Shaping an antibody Fv against the copper chaperone CopZ

How does a binder grip a surface where oily and charged side chains lie side by side? On this face of the bacterial copper chaperone CopZ, strands carrying isoleucine, valine and an arginine are bordered by loops rich in aspartate. Covering a nonpolar group generally pays, whereas stripping water from a charge costs energy unless a suitable partner takes the water's place.

Target sequence: MKSQIHLCQADIPTEILVFKTNLATKKRGKAAGHILNQNSSIVEWSIDMEDIDNVLRIVTSGNISEYQIIKMLRTNGFLCEILLD

Starting Fv: VH: DVQLQESGPSLVKPSQTLSLTCSVTGDVDPRSHGSWIRKFPGNRLEYMGYVTYSGSTNYNPSLKSRISITRDTSKNQYYLDLNSVTTEDTATYYCANRGLKYWGQGTLVTVSA VL: DIVLTQSPATLSVTPGNSVSLSCRASQSVRFRLHWYQQKSHESPRLLIKYDYFPLSGIPSRFRGRGRGTRFRLSINSVETEDFGMYFCQQSSSSPLTFGGGTKLEIK

In silico complex, binder last:
Amino acid sequence: MKSQIHLCQADIPTEILVFKTNLATKKRGKAAGHILNQNSSIVEWSIDMEDIDNVLRIVTSGNISEYQIIKMLRTNGFLCEILLD
Amino acid sequence: DVQLQESGPSLVKPSQTLSLTCSVTGDVDPRSHGSWIRKFPGNRLEYMGYVTYSGSTNYNPSLKSRISITRDTSKNQYYLDLNSVTTEDTATYYCANRGLKYWGQGTLVTVSA
Amino acid sequence: DIVLTQSPATLSVTPGNSVSLSCRASQSVRFRLHWYQQKSHESPRLLIKYDYFPLSGIPSRFRGRGRGTRFRLSINSVETEDFGMYFCQQSSSSPLTFGGGTKLEIK
């Protein structure tokens, strides 16, 4: 994991972006993770494969949008959409 | 690694101002916000507020009329002033930074006549 | 204010057994739930940020689960160094708030 300079929750320069996906298997999760790891604006990510929505959580440095993540994953054959809570 | 240490009086009389200093040493990041948190008897934690690297502040509304958080970047210090204290302000006071990743050891302040 | 309710208040466990600590929020914390450990005579230690992400150096036996208003911290095979207080904290809405804590103690 890359070091984060600012981790105060009230002023954190990072954002969390959350998606509904079809990343339901370890194989799909590993493949998607490889793609995500290539982007320097993505600080870290986690997939809850047992959640009904296969929730993908992404911590970003703020230089990447939800749309860009969705496009990146969809271009590589994965379903990805914004998860409304 | 970063080290934070609270300092100040351990006993304050009602109606006085509680004043504490947080000193930061080690791998200091001047862009980090300085936060204050207190723990009451009975293990209840309360987030008090923060000061940004530029001096802007954000305070818990329950304390807004009594609290002041400031900093001196050249000394790597944050400051807490809490006015008009009562016995209900008796608590262990912590400073923290980097998203509450690093905490001081805490200092017990007792408010008693 | 968002109220975080932790249960149970005290949890007694024999080392080697696994436990699960509950945190319930009065409204959605929008994926901004964090967990802290506080041992006797120590300051709080951030364990897990943003529901799921352990900080560097946190043993893999600690895992966060849940979303929205219902969260759990699991500790697989509790070790003697794990005893102490555990707090959840939300950063979705100002003011930041903490749960009342769960005391994990030796059975």

All structures and binding outcomes here are computed predictions, and none comes from an experiment. Binder residues carry H: for the heavy chain or L: for the light chain, and target residues have no prefix. Numbering runs sequentially along each chain and follows no antibody scheme.

In the starting model, the light chain makes the contacts. CDR-L2 lies across the target's strands, CDR-L1 reaches I16, V18 and the C-terminal end, and framework residue L:R67 pairs with D51 and D53. Each design below adds a mutation to the best design so far and is judged against it.

1. H:R31->Y puts an aromatic ring in place of a CDR-H1 arginine that has no stable contact with the target. According to the prediction, the mutation makes the binder worse at holding CopZ. The variant has no reliable modelled pose, so contacts cannot explain the loss. A residue that seems idle is not necessarily free to change, and the starting design stays.

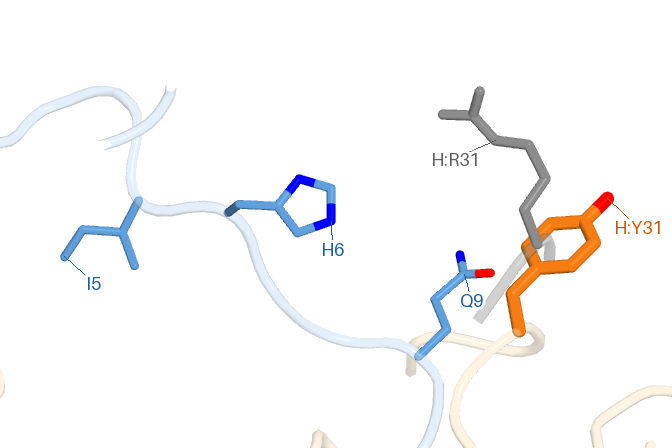
H:R31->Y is shown with target residues I5, H6 and Q9, with the old side chain in gray, the new one in orange and the target's residues in blue. The close-ups each come from a single predicted structure, whose polar contacts are dashed; the text goes by what most predictions agree on, which may be fewer bonds.

2. L:F53->D swaps a CDR-L2 phenylalanine for a small acid. The ring rests against E44, W45, S46, R57 and V59 on the target's strands. This design is flagged in the prediction as probably far looser than the best design so far, and it cannot be placed on the target with confidence. Although aspartate could in principle pair with R57, it likely gives up a broad nonpolar contact and brings a negative charge close to E44. Phenylalanine is kept.

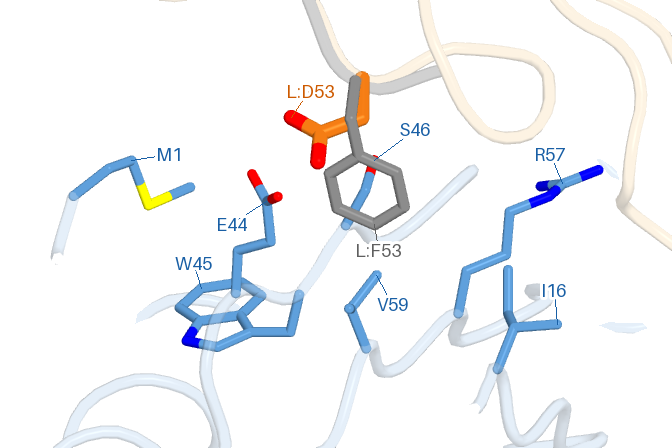
L:F53->D is laid onto the earlier design's pose, among target residues including E44, W45, S46, R57 and V59.

3. L:Y52->S shrinks the neighboring tyrosine, which lies against S46, D48 and R57 and hydrogen-bonds to D48. The predicted call is that binding is greatly reduced, and the mutation is dropped. No dependable pose emerges. Serine retains a hydroxyl, but it is probably too short to reach D48 and offers too little nonpolar surface to cover the stem of R57.

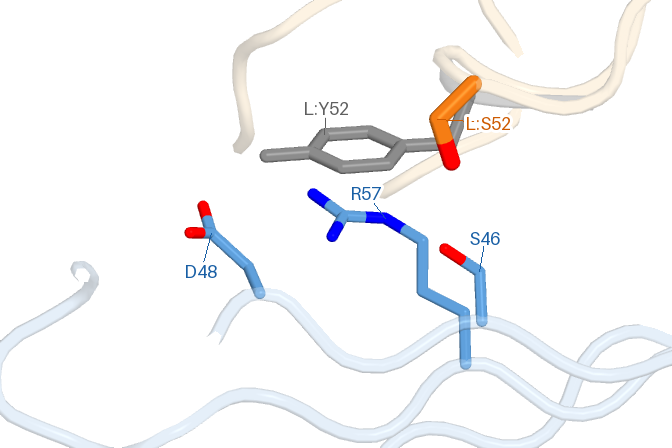
L:Y52->S is overlaid on the earlier design's pose beside target residues S46, D48 and R57.

4. L:H34->E introduces an acid at a CDR-L1 position where histidine makes no lasting contact. Under this mutation, the computed affinity hardly moves. The glutamate does not engage the target either, but the pose shifts: L:R65 gains a salt bridge to D48, while L:F31 loses touch with D85. These changes may roughly cancel. The starting design remains the best so far.

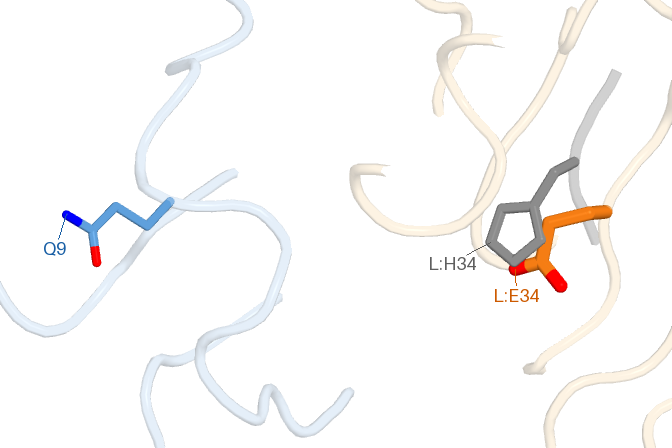
L:H34->E is shown with target residue Q9.

5. H:R98->V replaces a long, charged CDR-H3 side chain, which has no settled target contact, with a compact hydrophobic one. The predicted affinity exceeds that of the best design so far. Valine sits against P13, and other heavy-chain residues join in, with H:D29 meeting I12 and both H:N97 and H:Y102 meeting D11. The smaller side chain plausibly lets the heavy chain settle onto this target loop, adding a foothold beside that of the light chain. The mutation is carried forward.

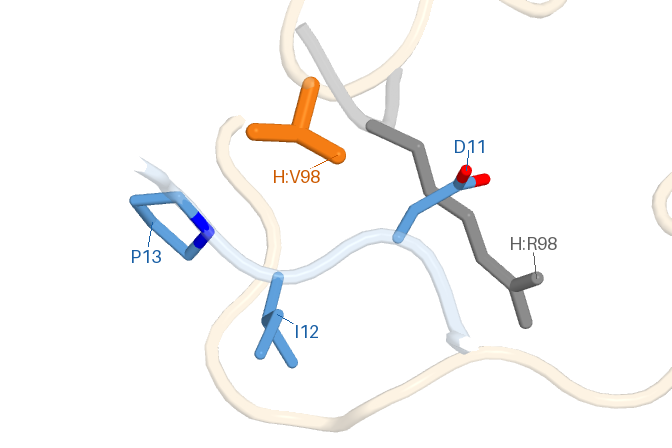
H:R98->V is shown with target residues D11, I12 and P13, with the old binder laid onto the new pose.

6. L:P54->E changes a CDR-L2 proline that only grazes K2. Here the mutation raises predicted binding. The glutamate forms a salt bridge with K2, and the heavy chain adjusts as well: H:D29 and H:R31 reach P13 and H:K101 reaches D11, while H:R31 leaves I12 and H:N97 leaves D11. Giving the lysine a charged partner is the simplest explanation, though freeing the backbone from proline may also help. This mutation is kept along with H:R98->V.

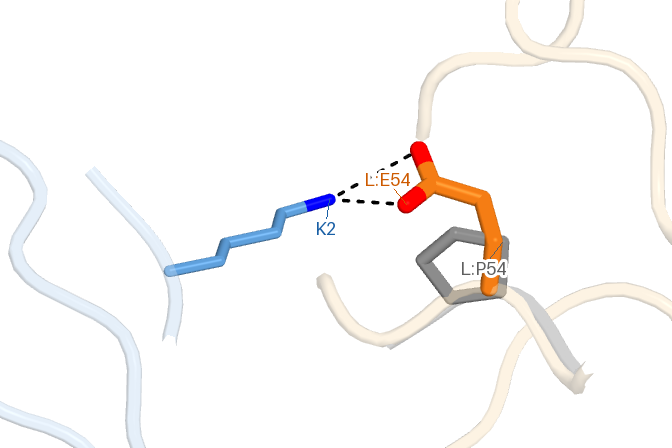
L:P54->E is shown with target residue K2.

7. L:Y52->V puts a short, branched side chain at position 52. In the current design, the tyrosine touches K2, S46, D48 and R57 and makes a backbone hydrogen bond to K2. According to the prediction, valine makes the binder far better at holding the target. It keeps the backbone bond and the contact with R57, giving up the rest. Elsewhere, L:F31 gains contact with R57 and L:S28 loses its hydrogen bond to D85. Small size alone is an unlikely reason, given how serine fares, although serine is tested in an earlier background. Valine probably supplies the nonpolar cover for R57 that serine lacks, while fitting more easily than a ring. This becomes the best design so far.

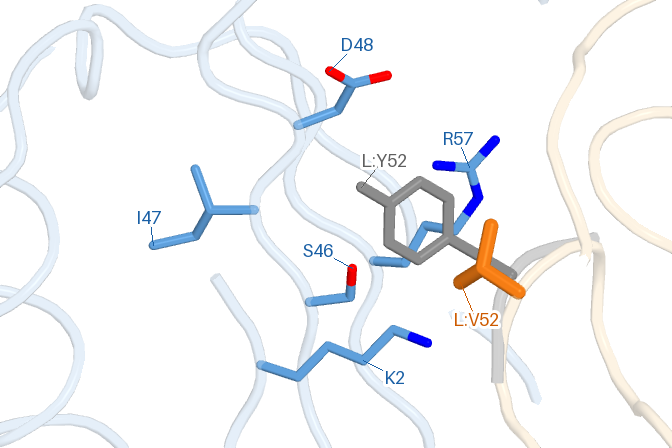
L:Y52->V is shown with target residues K2, S46, I47, D48 and R57.

8. L:F53->R places a positive charge where phenylalanine still spans E44, W45, S46, R57 and V59. The prediction flags this design as probably much looser than the best so far, and yields no trustworthy pose. Arginine might pair with E44, but it would also crowd the like charge of R57. Since both an acid and a base fare badly, the position seems to need an uncharged, hydrophobic side chain, and phenylalanine stays.

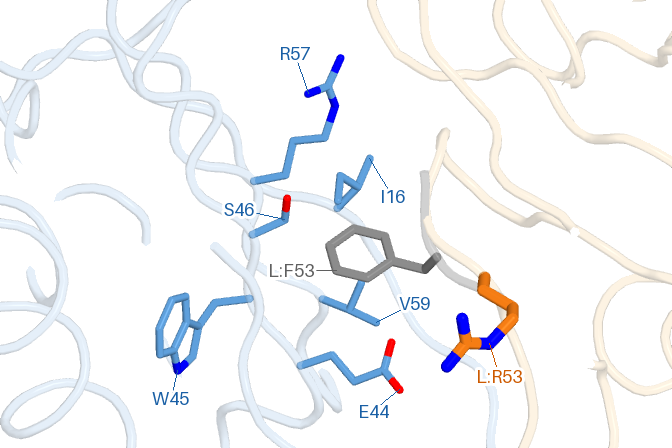
L:F53->R is laid onto the earlier design's pose with target residues I16, E44, W45, S46, R57 and V59.

9. H:V98->R restores the original arginine where valine now rests against D11. The computed verdict is a large reduction in binding. The arginine itself looks well served, with a salt bridge to D11 and a hydrogen bond to the backbone of Q9. However, H:D29 comes away from I12 and P13, and H:R31 comes away from P13. The new polar bonds apparently cannot repay the loss of close packing around them, which shows why a salt bridge must be judged together with its neighbors. Valine is retained.

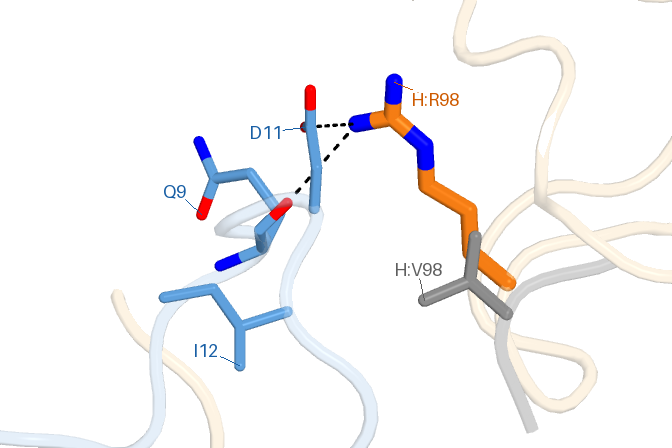
H:V98->R is shown with target residues Q9, D11 and I12.

10. L:F31->M trades a CDR-L1 ring for a flexible hydrophobic chain. The phenylalanine contacts V18, R57, L83 and D85. Under this mutation, modelled affinity moves sharply downward. Methionine still meets V18 and R57 but misses L83 and D85. In addition, L:D51 no longer lies against R57, and L:R67 loses both its packing with D51 and its salt bridge to D85. The ring likely ties the strands and the C-terminal end into one contact patch, a job for which hydrophobicity alone seems insufficient. The mutation is set aside.

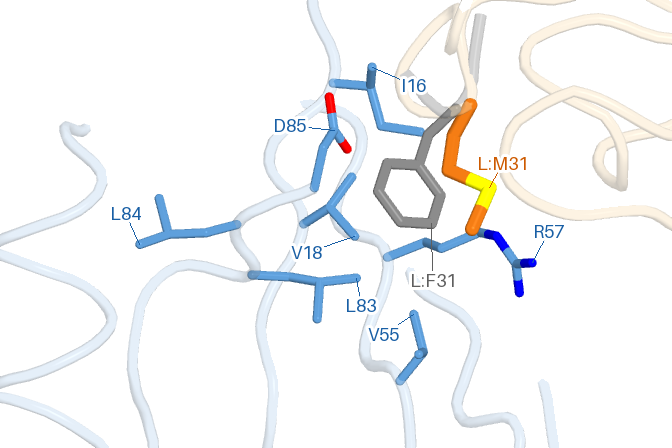
L:F31->M is shown among target residues including V18, R57, L83 and D85.

11. H:Y102->F removes the hydroxyl from a CDR-H3 tyrosine that both leans on D11 and hydrogen-bonds to it. The expected affinity roughly equals that of the best design so far. The ring stays against D11 without the bond, while H:R31 gains a hydrogen bond to the backbone of S61 and H:V98 touches I12. Either these gains compensate, or the original bond is worth little because water can serve D11 as well. With no clear advantage to the change, tyrosine remains.

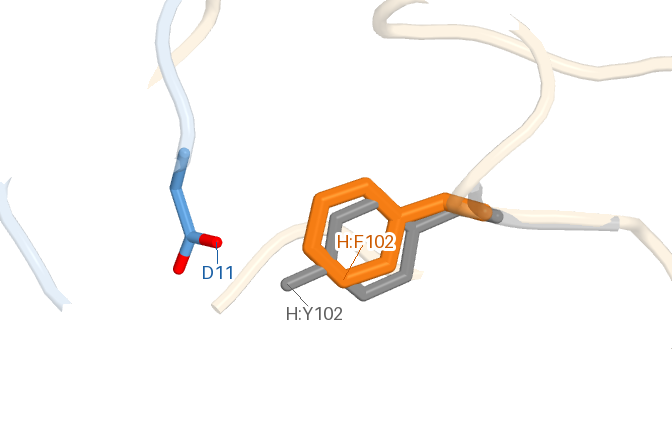
H:Y102->F is shown with target residue D11.

12. L:V52->R puts a long cation in place of the valine that contacts R57 and makes a backbone hydrogen bond to K2. Here the mutation lowers predicted binding steeply, and the model finds no convincing placement. Repulsion from K2 and R57 is a likely cause, perhaps with crowding. Taken with serine and tyrosine, this points to a preference for compact nonpolar bulk, and valine is kept.

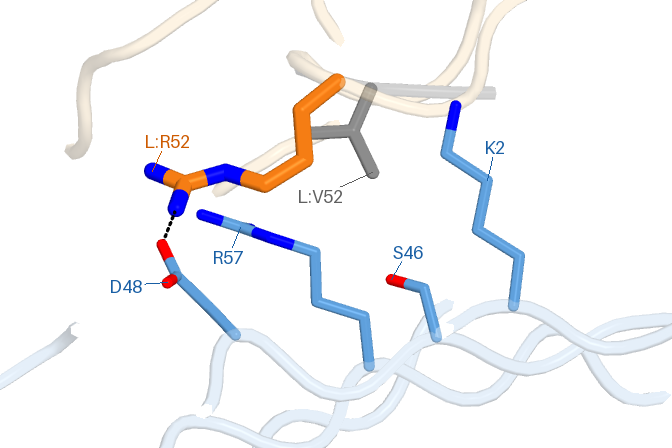
L:V52->R is shown with target residues K2, S46, D48 and R57.

13. H:R31->I installs a branched hydrophobic residue where the arginine now lies against P13. According to the prediction, it makes the binder far worse at holding the target. Isoleucine still touches P13, but H:D29 loses I12 and P13, and H:Y102 loses its hydrogen bond to D11. Arginine may help position the heavy chain in a way that neither isoleucine nor tyrosine can, although its own contacts do not show how. It stays in place.

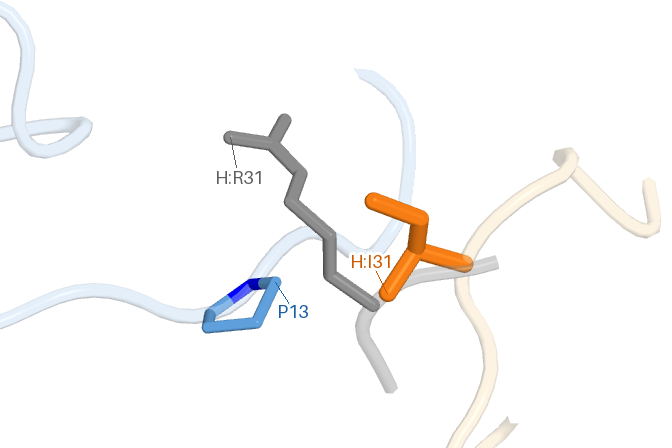
H:R31->I is shown with target residue P13, with the old binder laid onto the new pose.

14. L:F31->W enlarges the ring that sits among V18, R57, L83 and D85. This design is flagged as probably far looser, by prediction, than the best so far. Like methionine, tryptophan keeps V18 and R57 but loses L83 and D85. The packing of L:D51 with R57 and of L:R67 with D51 disappears again, and a new hydrogen bond from L:R32 to the backbone of I16 does not make up the difference. Such similar losses from a flexible chain and a larger ring suggest that the site selects for the shape of phenylalanine, which is retained.

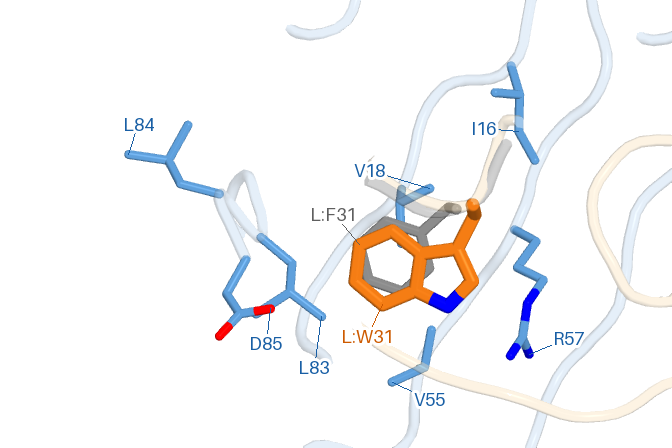
L:F31->W is shown with target residues I16, V18, V55, R57, L83, L84 and D85.

15. L:R32->I offers a hydrophobic partner to I16, the target residue that this CDR-L1 arginine lies against. The predicted call is a severe drop in binding, with no credible pose to inspect. The reason is therefore uncertain. The long stem of arginine may cover I16 while its charge stays in water, an arrangement that a shorter, branched side chain could struggle to copy. The mutation is not adopted.

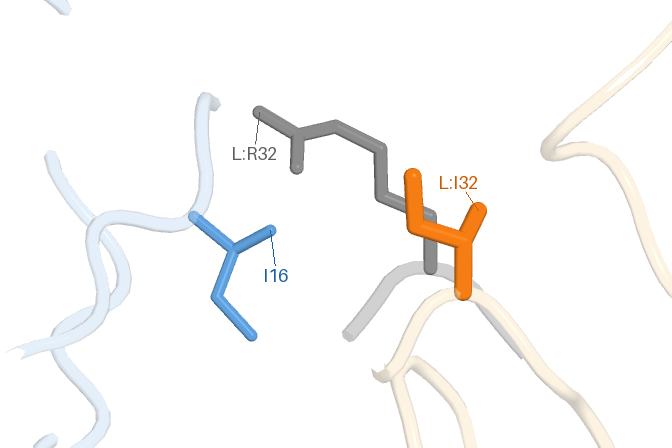
L:R32->I is shown with target residue I16.

The best design overall is design 7, which carries H:R98->V/L:Y52->V/L:P54->E and is predicted to bind far better than the starting Fv.

Final Fv: VH: DVQLQESGPSLVKPSQTLSLTCSVTGDVDPRSHGSWIRKFPGNRLEYMGYVTYSGSTNYNPSLKSRISITRDTSKNQYYLDLNSVTTEDTATYYCANVGLKYWGQGTLVTVSA VL: DIVLTQSPATLSVTPGNSVSLSCRASQSVRFRLHWYQQKSHESPRLLIKYDVFELSGIPSRFRGRGRGTRFRLSINSVETEDFGMYFCQQSSSSPLTFGGGTKLEIK

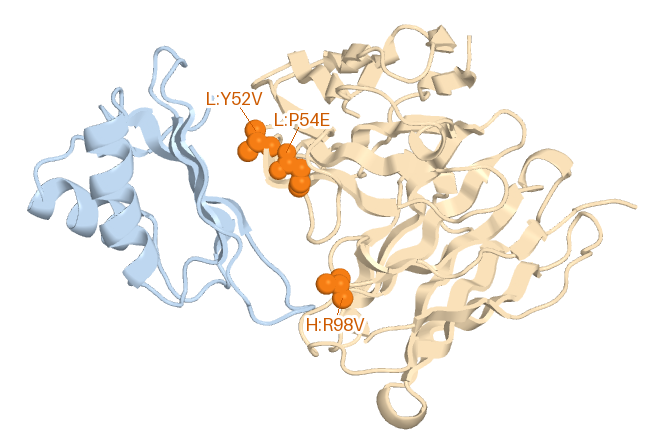
The whole final complex is shown with the target in pale blue, the binder in pale orange and the side chains that differ from the start as orange spheres.

The final interface is modelled with confidence, and at its center the predictions favor closely fitted nonpolar side chains around the target's R57. That means phenylalanine at L:53 to cover the strands, phenylalanine at L:31 to reach from V18 to L83 and D85, and a compact valine at L:52. Around this core they favor complementary charge, notably glutamate at L:54 for K2. The model also pairs L:D51 with R57, L:R67 with D51, D53 and D85, and H:K101 with D11, and it lays L:Y50 along T14 to I16, though no mutation tests these positions.

On the loop from D11 to P13, the predictions favor a small hydrophobic residue at H:98, which appears to let its neighbors pack closely, and they accept either tyrosine or phenylalanine at H:102. They also favor keeping the arginines at H:31 and L:32, even though both rest on nonpolar partners. They argue against a charge of either sign at L:53, a tiny polar or long basic residue at L:52, a more flexible or bulkier side chain at L:31, and a salt bridge at H:98 that comes at the cost of the surrounding fit.